Q: The target is a bacterial 2Fe-2S ferredoxin-type domain-containing protein: MGGTNPYIQKAEVELPTKAYRVTFIFPDKSEREVIVQPDRIPYGHTGLPGSILDIAMGNGVELEHVCGGVCACSTCHVMVKKGLETCNEGTDDEFDQLDEAPVTTLQSRLGCQCVPNGSADVVVEIPAVNKNLVKEGH

The starting minibinder is: SRAERRALMEKYARMERHEANIMRRLMKARARGNEAKMMHHMEMLMELRRMMRAVMRAIRRAQ

In silico complex, binder last:
Amino acid sequence: MGGTNPYIQKAEVELPTKAYRVTFIFPDKSEREVIVQPDRIPYGHTGLPGSILDIAMGNGVELEHVCGGVCACSTCHVMVKKGLETCNEGTDDEFDQLDEAPVTTLQSRLGCQCVPNGSADVVVEIPAVNKNLVKEGH
Amino acid sequence: SRAERRALMEKYARMERHEANIMRRLMKARARGNEAKMMHHMEMLMELRRMMRAVMRAIRRAQ
Repeated sequence: MGGTNPYIQKAEVELPTKAYRVTFIFPDKSEREVIVQPDRIPYGHTGLPGSILDIAMGNGVELEHVCGGVCACSTCHVMVKKGLETCNEGTDDEFDQLDEAPVTTLQSRLGCQCVPNGSADVVVEIPAVNKNLVKEGH
Repeated sequence: SRAERRALMEKYARMERHEANIMRRLMKARARGNEAKMMHHMEMLMELRRMMRAVMRAIRRAQ
């Protein structure tokens, strides 16, 4: 039957309505800027539509995602240095996966689950430790 | 303004939910005897609570 469930609707992510910038900071401190266009979302099939991982993969930015972007590992861990408040809230499932990462902060999110709404520019740092985990944890 | 105050209140409520999640992860680390994770989560809680106090002060000033 076609009734609505308020909890299901509350889980929906707010997608951007205007272009905004995502800046990726890599472990070597180099940067890549991506202008996210709302009509391009989703860029692909990896991670939630409009997530940091979706954006990265659609724009040639390297971001590890051993589980394929389905919230089942911590390899897409990023730190949202600026604009975290524009992103959807992290779930308990996401934070449980983040606990598998060796170094986390209050700004830590899984890139596959973190979707900015475009109301401000976003700066994302890719931690160096993710590379070590991928090499060791196959 | 009223809109500014409401936005700060929503930010604070979001921080409260984050605090609860960190407390849950702290309790899990404690149950498993993982002292390193316990200390880490305690440090994150302390930092978050400092930020929450700053937001509460901003709420009071936005009246």

A: All structures and binding effects here are computed, not measured, and may be mistaken.

Q: The binder's Met44 and Glu47 both rest against the target's Leu106. What happens with arginine in place of Met44 and glutamine in place of Glu47?

A: Predicted binding is reduced, so the starting design remains the current lead. Gln47 keeps its contact, but Arg44 only grazes the target's Thr104 to Leu106 loop, suggesting a loss of nonpolar packing.

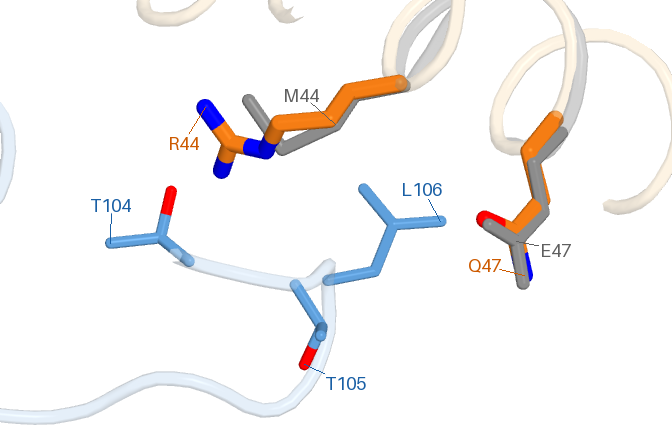
Arginine in place of Met44 and glutamine in place of Glu47 (old gray, new orange), with target Thr104, Thr105 and Leu106 (blue). Throughout, dashed lines are the polar contacts of just the one model drawn; the text follows the consensus of the predictions, so the two can differ.

Q: On helix 1, Arg14 hydrogen-bonds to the target backbone at Glu85 and Cys87, and Arg17 pairs with target Glu89. What about tyrosine in place of Arg14 and lysine in place of Arg17?

A: The predicted loss is large. No reliable bound arrangement emerges, so contacts cannot explain it.

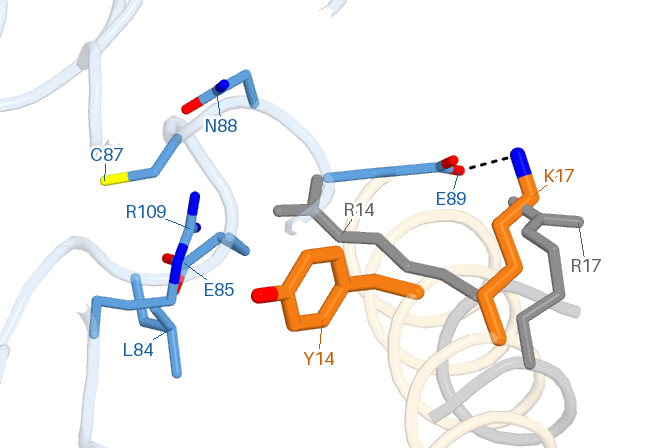
Tyrosine in place of Arg14 and lysine in place of Arg17, with target Glu85, Cys87 and Glu89.

Q: And asparagine in place of His40, which hydrogen-bonds from helix 2 to the target's Thr104?

A: This is a better predicted binder and becomes the current lead. Asn40 keeps the bonds to that threonine's backbone and side chain and adds contact with target Val103. The compact amide probably fits this loop more closely.

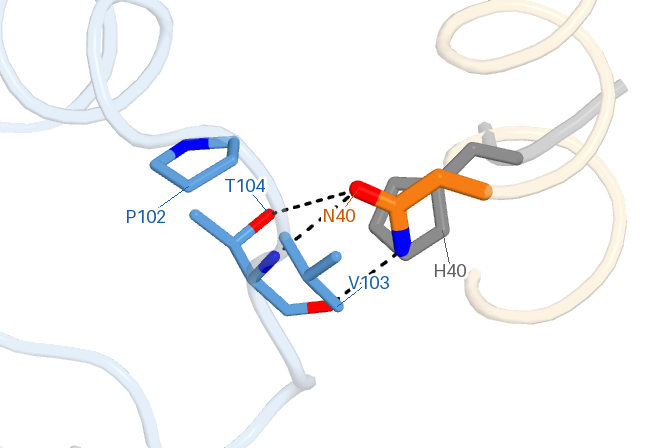
Asparagine in place of His40, with target Pro102, Val103 and Thr104.

Q: Met46, on helix 2, has no lasting target contact. Does isoleucine in place of Met46 matter?

A: Predicted binding is essentially unchanged, presumably because isoleucine also stays out of the interface. Methionine is kept.

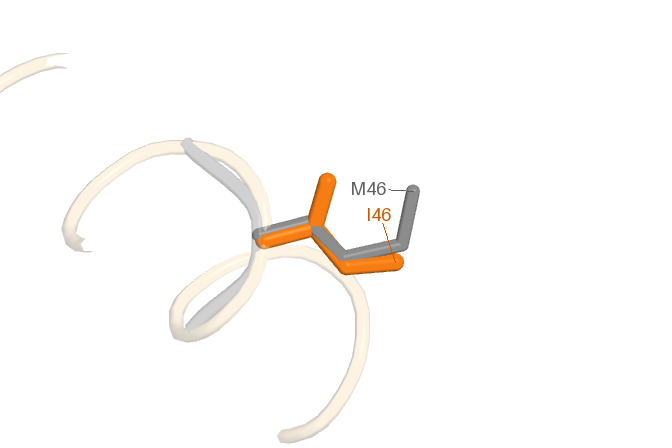
Isoleucine in place of Met46, with no target residue nearby.

Q: Arg14 now leans on target Glu89, while Asn40 holds target Val103 and Thr104. What of glutamate in place of Arg14 and tyrosine in place of Asn40?

A: The modelled interaction gets weaker. The binder shifts, Glu14 disengages, and Tyr40 lies along the loop without asparagine's hydrogen bonds. Repulsion from the acidic target and the ring's bulk could both contribute.

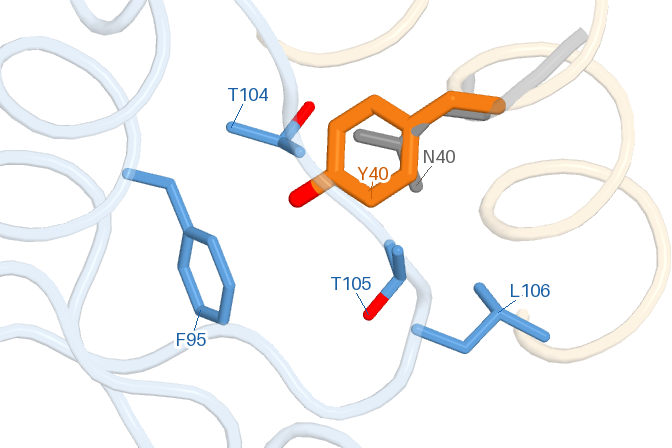
Tyrosine in place of Asn40, the old binder overlaid on the new pose, with target Thr104, Thr105 and Leu106.

Q: What about arginine in place of Met39, which has no stable partner, and leucine in place of His41, which hydrogen-bonds to target Asp99?

A: Predicted binding is improved, and both carry forward. Arg39 remains unengaged and Leu41 only brushes Asp99, while the binder's Lys37 settles against that aspartate and its Lys28 switches to target Asp96. Extra positive charge may suit this acidic surface, but neither substitution can be credited alone.

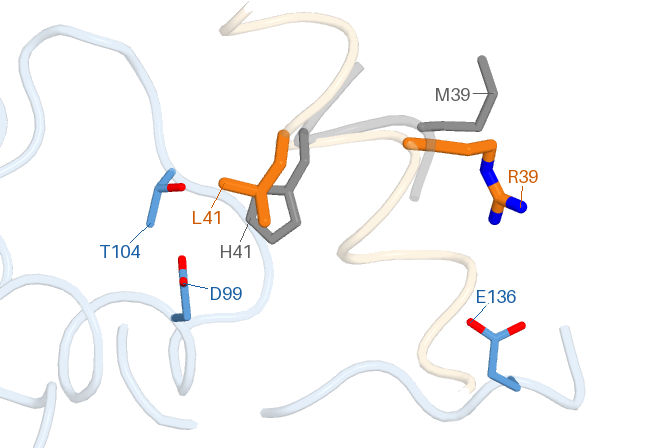
Leucine in place of His41 and arginine in place of Met39, with target Asp99, Thr104 and Glu136.

Q: His18, on helix 1, touches target Leu106. How does leucine in place of His18 fare?

A: The modelled interaction holds about level, so histidine stays. Leu18 meets target Phe95 instead, apparently an even trade of nonpolar contacts.

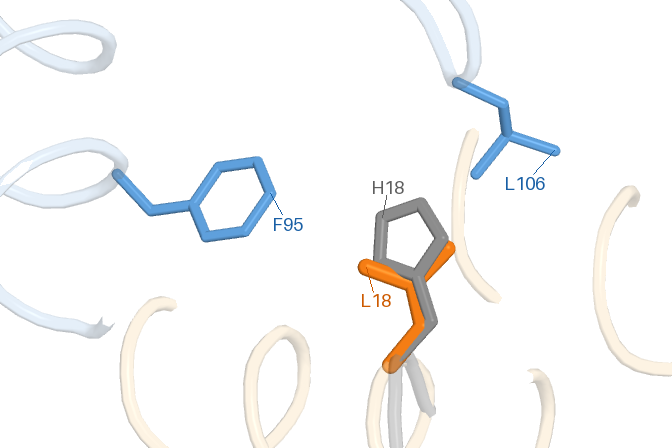
Leucine in place of His18, with target Phe95 and Leu106.

Q: Arg25 lies on target Phe95 and pairs with target Asp99; Glu35 has no steady partner. What about tryptophan in place of Arg25 and glycine in place of Glu35?

A: This variant is a far poorer predicted binder. Trp25 touches both target residues but cannot form the salt bridge, and the binder's Arg24 loses target Asp92. Glycine may also loosen helix 2.

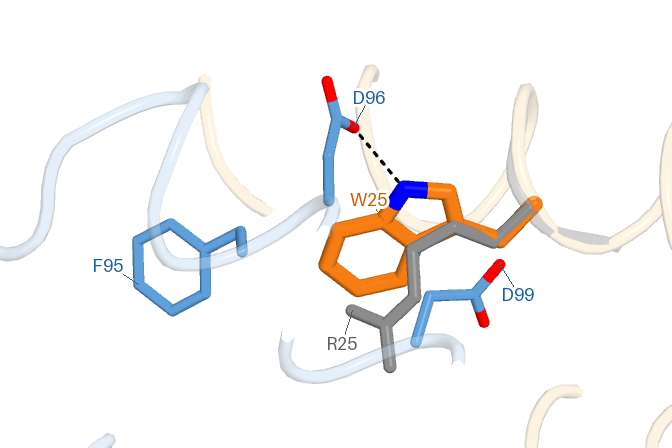
Tryptophan in place of Arg25, the old binder overlaid on the new pose, with target Phe95, Asp96 and Asp99.

Q: His18 touches target Leu106, and Asn21 contacts target Phe95 and hydrogen-bonds to Asp92. What follows from tyrosine in place of His18 and serine in place of Asn21?

A: A predicted gain makes this the current lead. Tyr18 spans Phe95 and Leu106 and hydrogen-bonds to the latter's backbone, while Ser21 keeps only Phe95. The larger ring plausibly covers this hydrophobic patch better, perhaps with serine making room, though their effects are not separated.

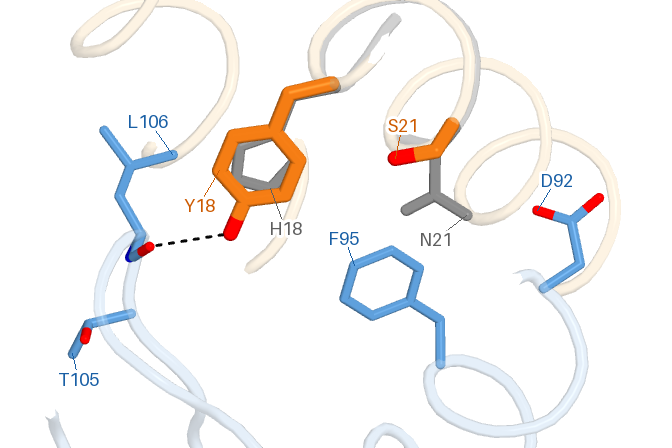
Tyrosine in place of His18 and serine in place of Asn21, with target Asp92, Phe95 and Leu106.

Q: Lys37 bonds to the target's Asp99 and Ala101 backbone, and Asn40 to its Thr104. How about tyrosine in place of Lys37 and phenylalanine in place of Asn40?

A: Predicted binding is sharply reduced. Tyr37 hydrogen-bonds to Asp99 without pairing charges, and Phe40 merely rests on Thr104. The rings seem poor replacements for these polar links.

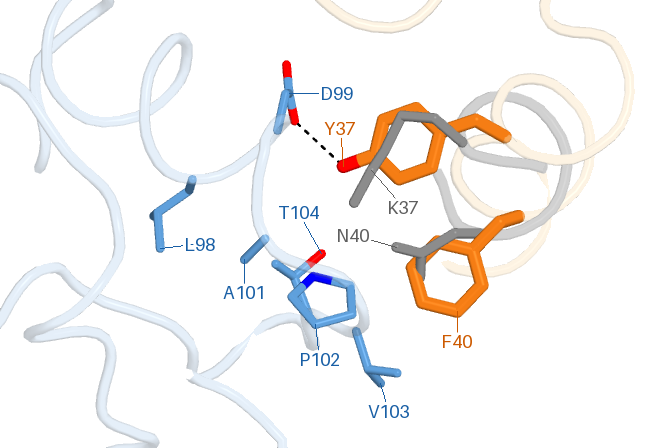
Tyrosine in place of Lys37 and phenylalanine in place of Asn40, with target Asp99, Ala101 and Thr104.

Q: Met44 now lies across the target's Thr104, Thr105 and Leu106. What does lysine in place of Met44 do?

A: The modelled interaction gets much weaker, although Lys44 forms a salt bridge with target Asp99 and a hydrogen bond with Thr104. The binder's Lys37 loses its own bridge to Asp99, so the lysines may compete, and burying a charge against the loop is probably costly.

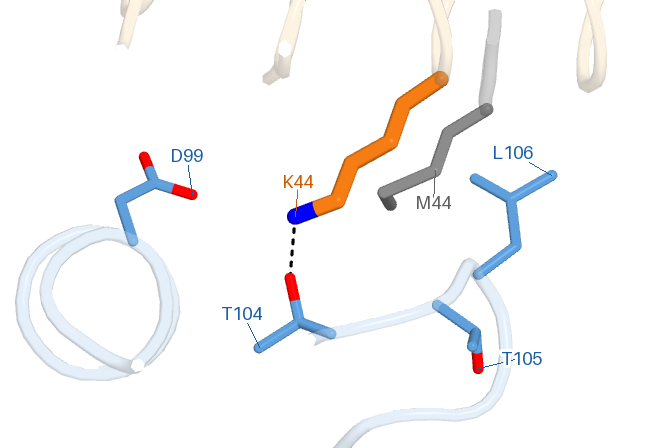
Lysine in place of Met44, with target Asp99, Thr104 and Leu106.

Q: Lys28 pairs with target Asp96, and Glu47 touches target Leu106. What about glutamate in place of Lys28 and threonine in place of Glu47?

A: They bring a large predicted loss. Thr47 still reaches Leu106, but Glu28 puts negative charge beside Asp96, likely turning attraction into repulsion.

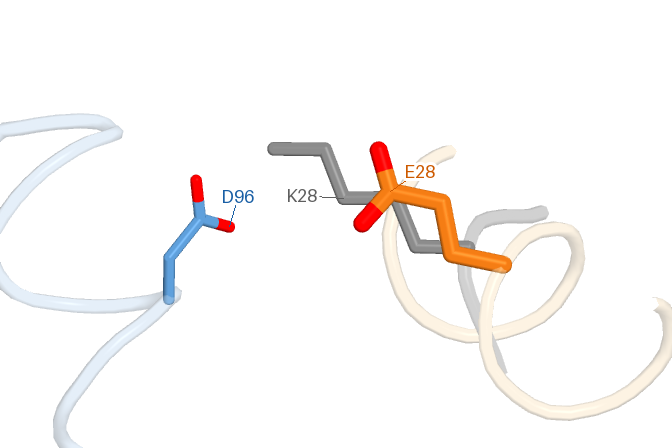
Glutamate in place of Lys28, with target Asp96.

Q: And glutamate in place of Asn40, the partner of target Val103 and Thr104, with tyrosine in place of Leu48, which sits against target Leu106?

A: The result is a poorer predicted binder. Both positions keep those contacts, but Glu40 lies near target Asp99, and the binder's Met44 slips off Thr104. Preserved hydrogen bonds may not offset neighboring like charges.

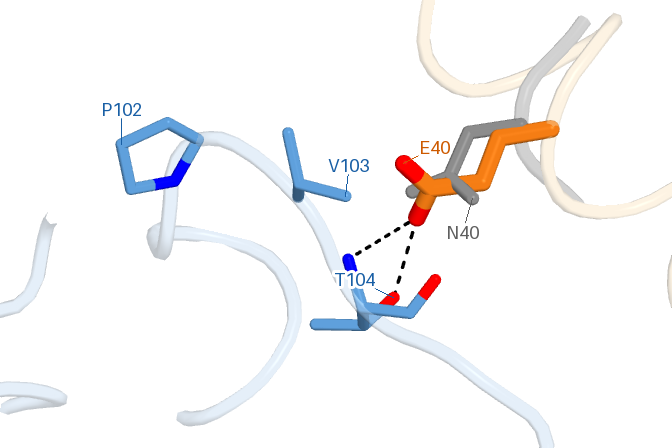
Glutamate in place of Asn40, with target Pro102, Val103 and Thr104.

Q: Arg32, on helix 1, makes no persistent contact. What about lysine in place of Arg32?

A: Predicted binding is about the same, and arginine stays. Lys32 keeps the charge and only skims target Glu100, consistent with a peripheral position.

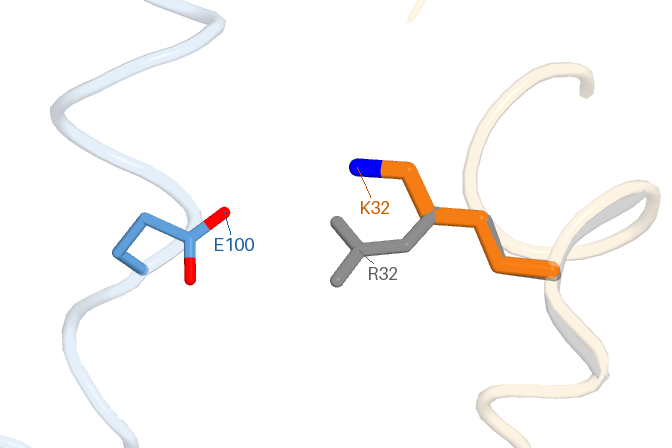
Lysine in place of Arg32, with target Glu100.

Q: Arg24 forms a salt bridge with target Asp92. How does asparagine in place of Arg24 fare alongside glutamate in place of the unengaged Arg32?

A: The modelled interaction weakens. Neither new residue holds the target, and the binder's Lys37 loses its bridge to target Asp99. Lost pairings and a less positive binder are plausible causes.

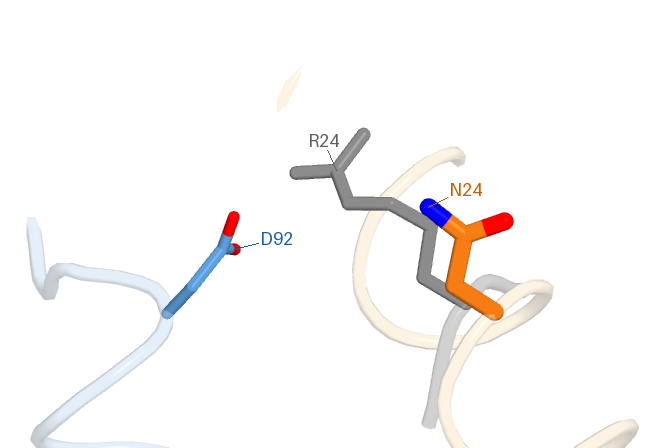
Asparagine in place of Arg24, with target Asp92.

Q: Suppose asparagine in place of Arg24, target Asp92's partner, comes with tyrosine in place of Met44, which covers target Thr104 to Leu106?

A: Predicted binding is greatly reduced. Asn24 hardly reaches Asp92. Tyr44 adds hydrogen bonds to the loop, but the binder's Asn40 loses target Val103 and the Thr104 backbone, so crowding may compound the missing salt bridge.

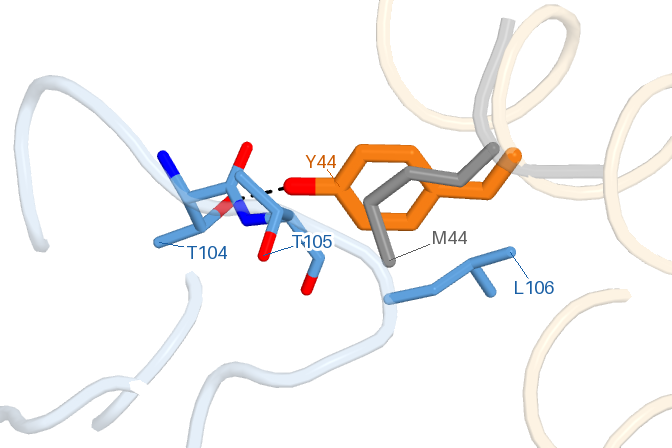
Tyrosine in place of Met44, with target Thr104, Thr105 and Leu106.

Q: Arg14 currently bonds to the target backbone at Glu85 and Cys87 and leans on Glu85 and Glu89. What of asparagine in place of Arg14 alone?

A: That gives a predicted loss. Asn14 makes no lasting contact, probably because it is too short to reach.

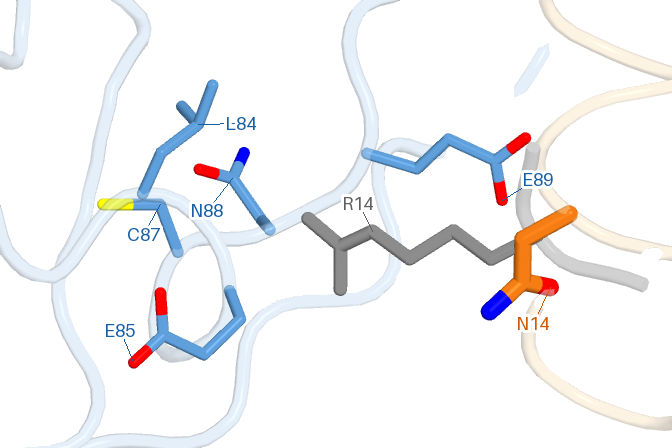
Asparagine in place of Arg14, with target Glu85, Cys87 and Glu89.

Q: Arg17 pairs with target Glu89, and Asn40 holds target Val103 and Thr104. What about lysine in place of Arg17 and histidine in place of Asn40?

A: This is a much poorer predicted binder. Lys17 keeps the salt bridge and His40 the hydrogen bonds, but the Val103 contact goes, and the binder's Lys37 and Met44 lose contacts too. Histidine may unsettle its neighbors, though lysine's share is unknown.

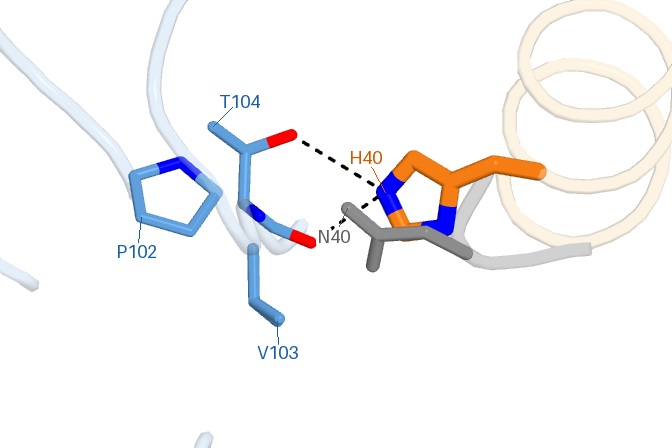
Histidine in place of Asn40, with target Pro102, Val103 and Thr104.

Q: Arg24 and Arg25 pair with target Asp92 and Asp99, respectively. What happens with histidine in place of Arg24 and glycine in place of Arg25?

A: The modelled interaction gets far weaker. His24 just brushes target Asp96, and Gly25 scarcely meets Asp99. Losing both salt bridges and the packing against target Phe95 likely explains it, and glycine may destabilize helix 1.

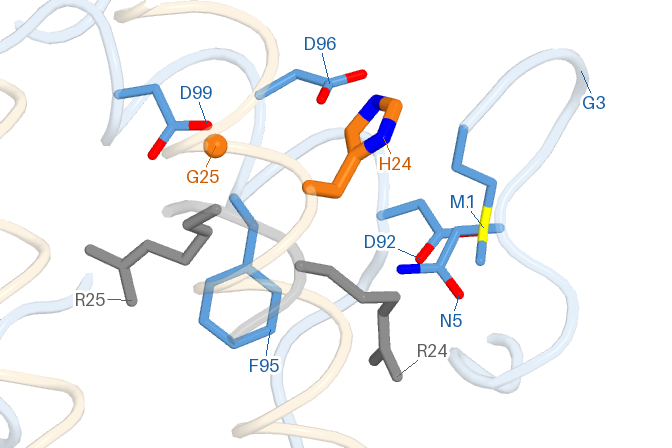
Glycine in place of Arg25 and histidine in place of Arg24, with target Asp92, Phe95, Asp96 and Asp99.

Q: Which design comes out best overall?

A: The variant carrying Tyr18, Ser21, Arg39, Asn40 and Leu41, a far better predicted binder than the start: SRAERRALMEKYARMERYEASIMRRLMKARARGNEAKMRNLMEMLMELRRMMRAVMRAIRRAQ

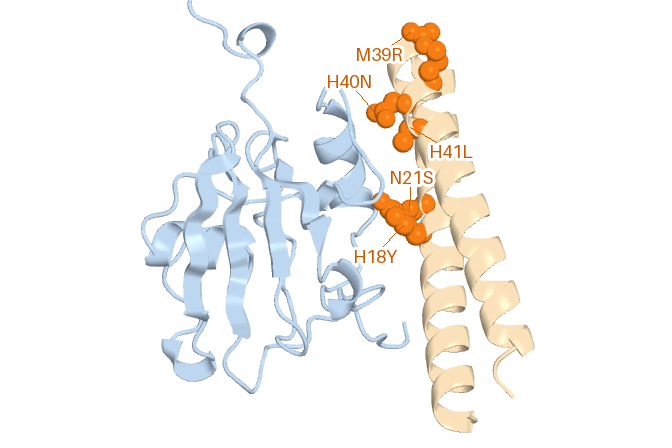
The final complex, with the target pale blue, the binder pale orange and substituted side chains as orange spheres.

Q: What does this target want from a binder?

A: The predictions favor long, positive side chains along its acidic face: binder Arg14 at the target's Glu85 and Cys87 backbone, Arg17 at Glu89, Arg24 at Asp92, Lys28 at Asp96, and Arg25 and Lys37 at Asp99. Over the target's Phe95 and Leu106 they favor aromatic Tyr18 paired with small Ser21, alongside nonpolar Met44 and Leu48. Compact, neutral Asn40 suits the target's Val103 and Thr104.

They disfavor acidic residues near the target's carboxylates, shortening the interface arginines, rings at binder position 40 and positive charge at 44, though much of this rests on paired substitutions. An added hydrogen bond or salt bridge need not improve predicted binding when neighboring residues lose theirs.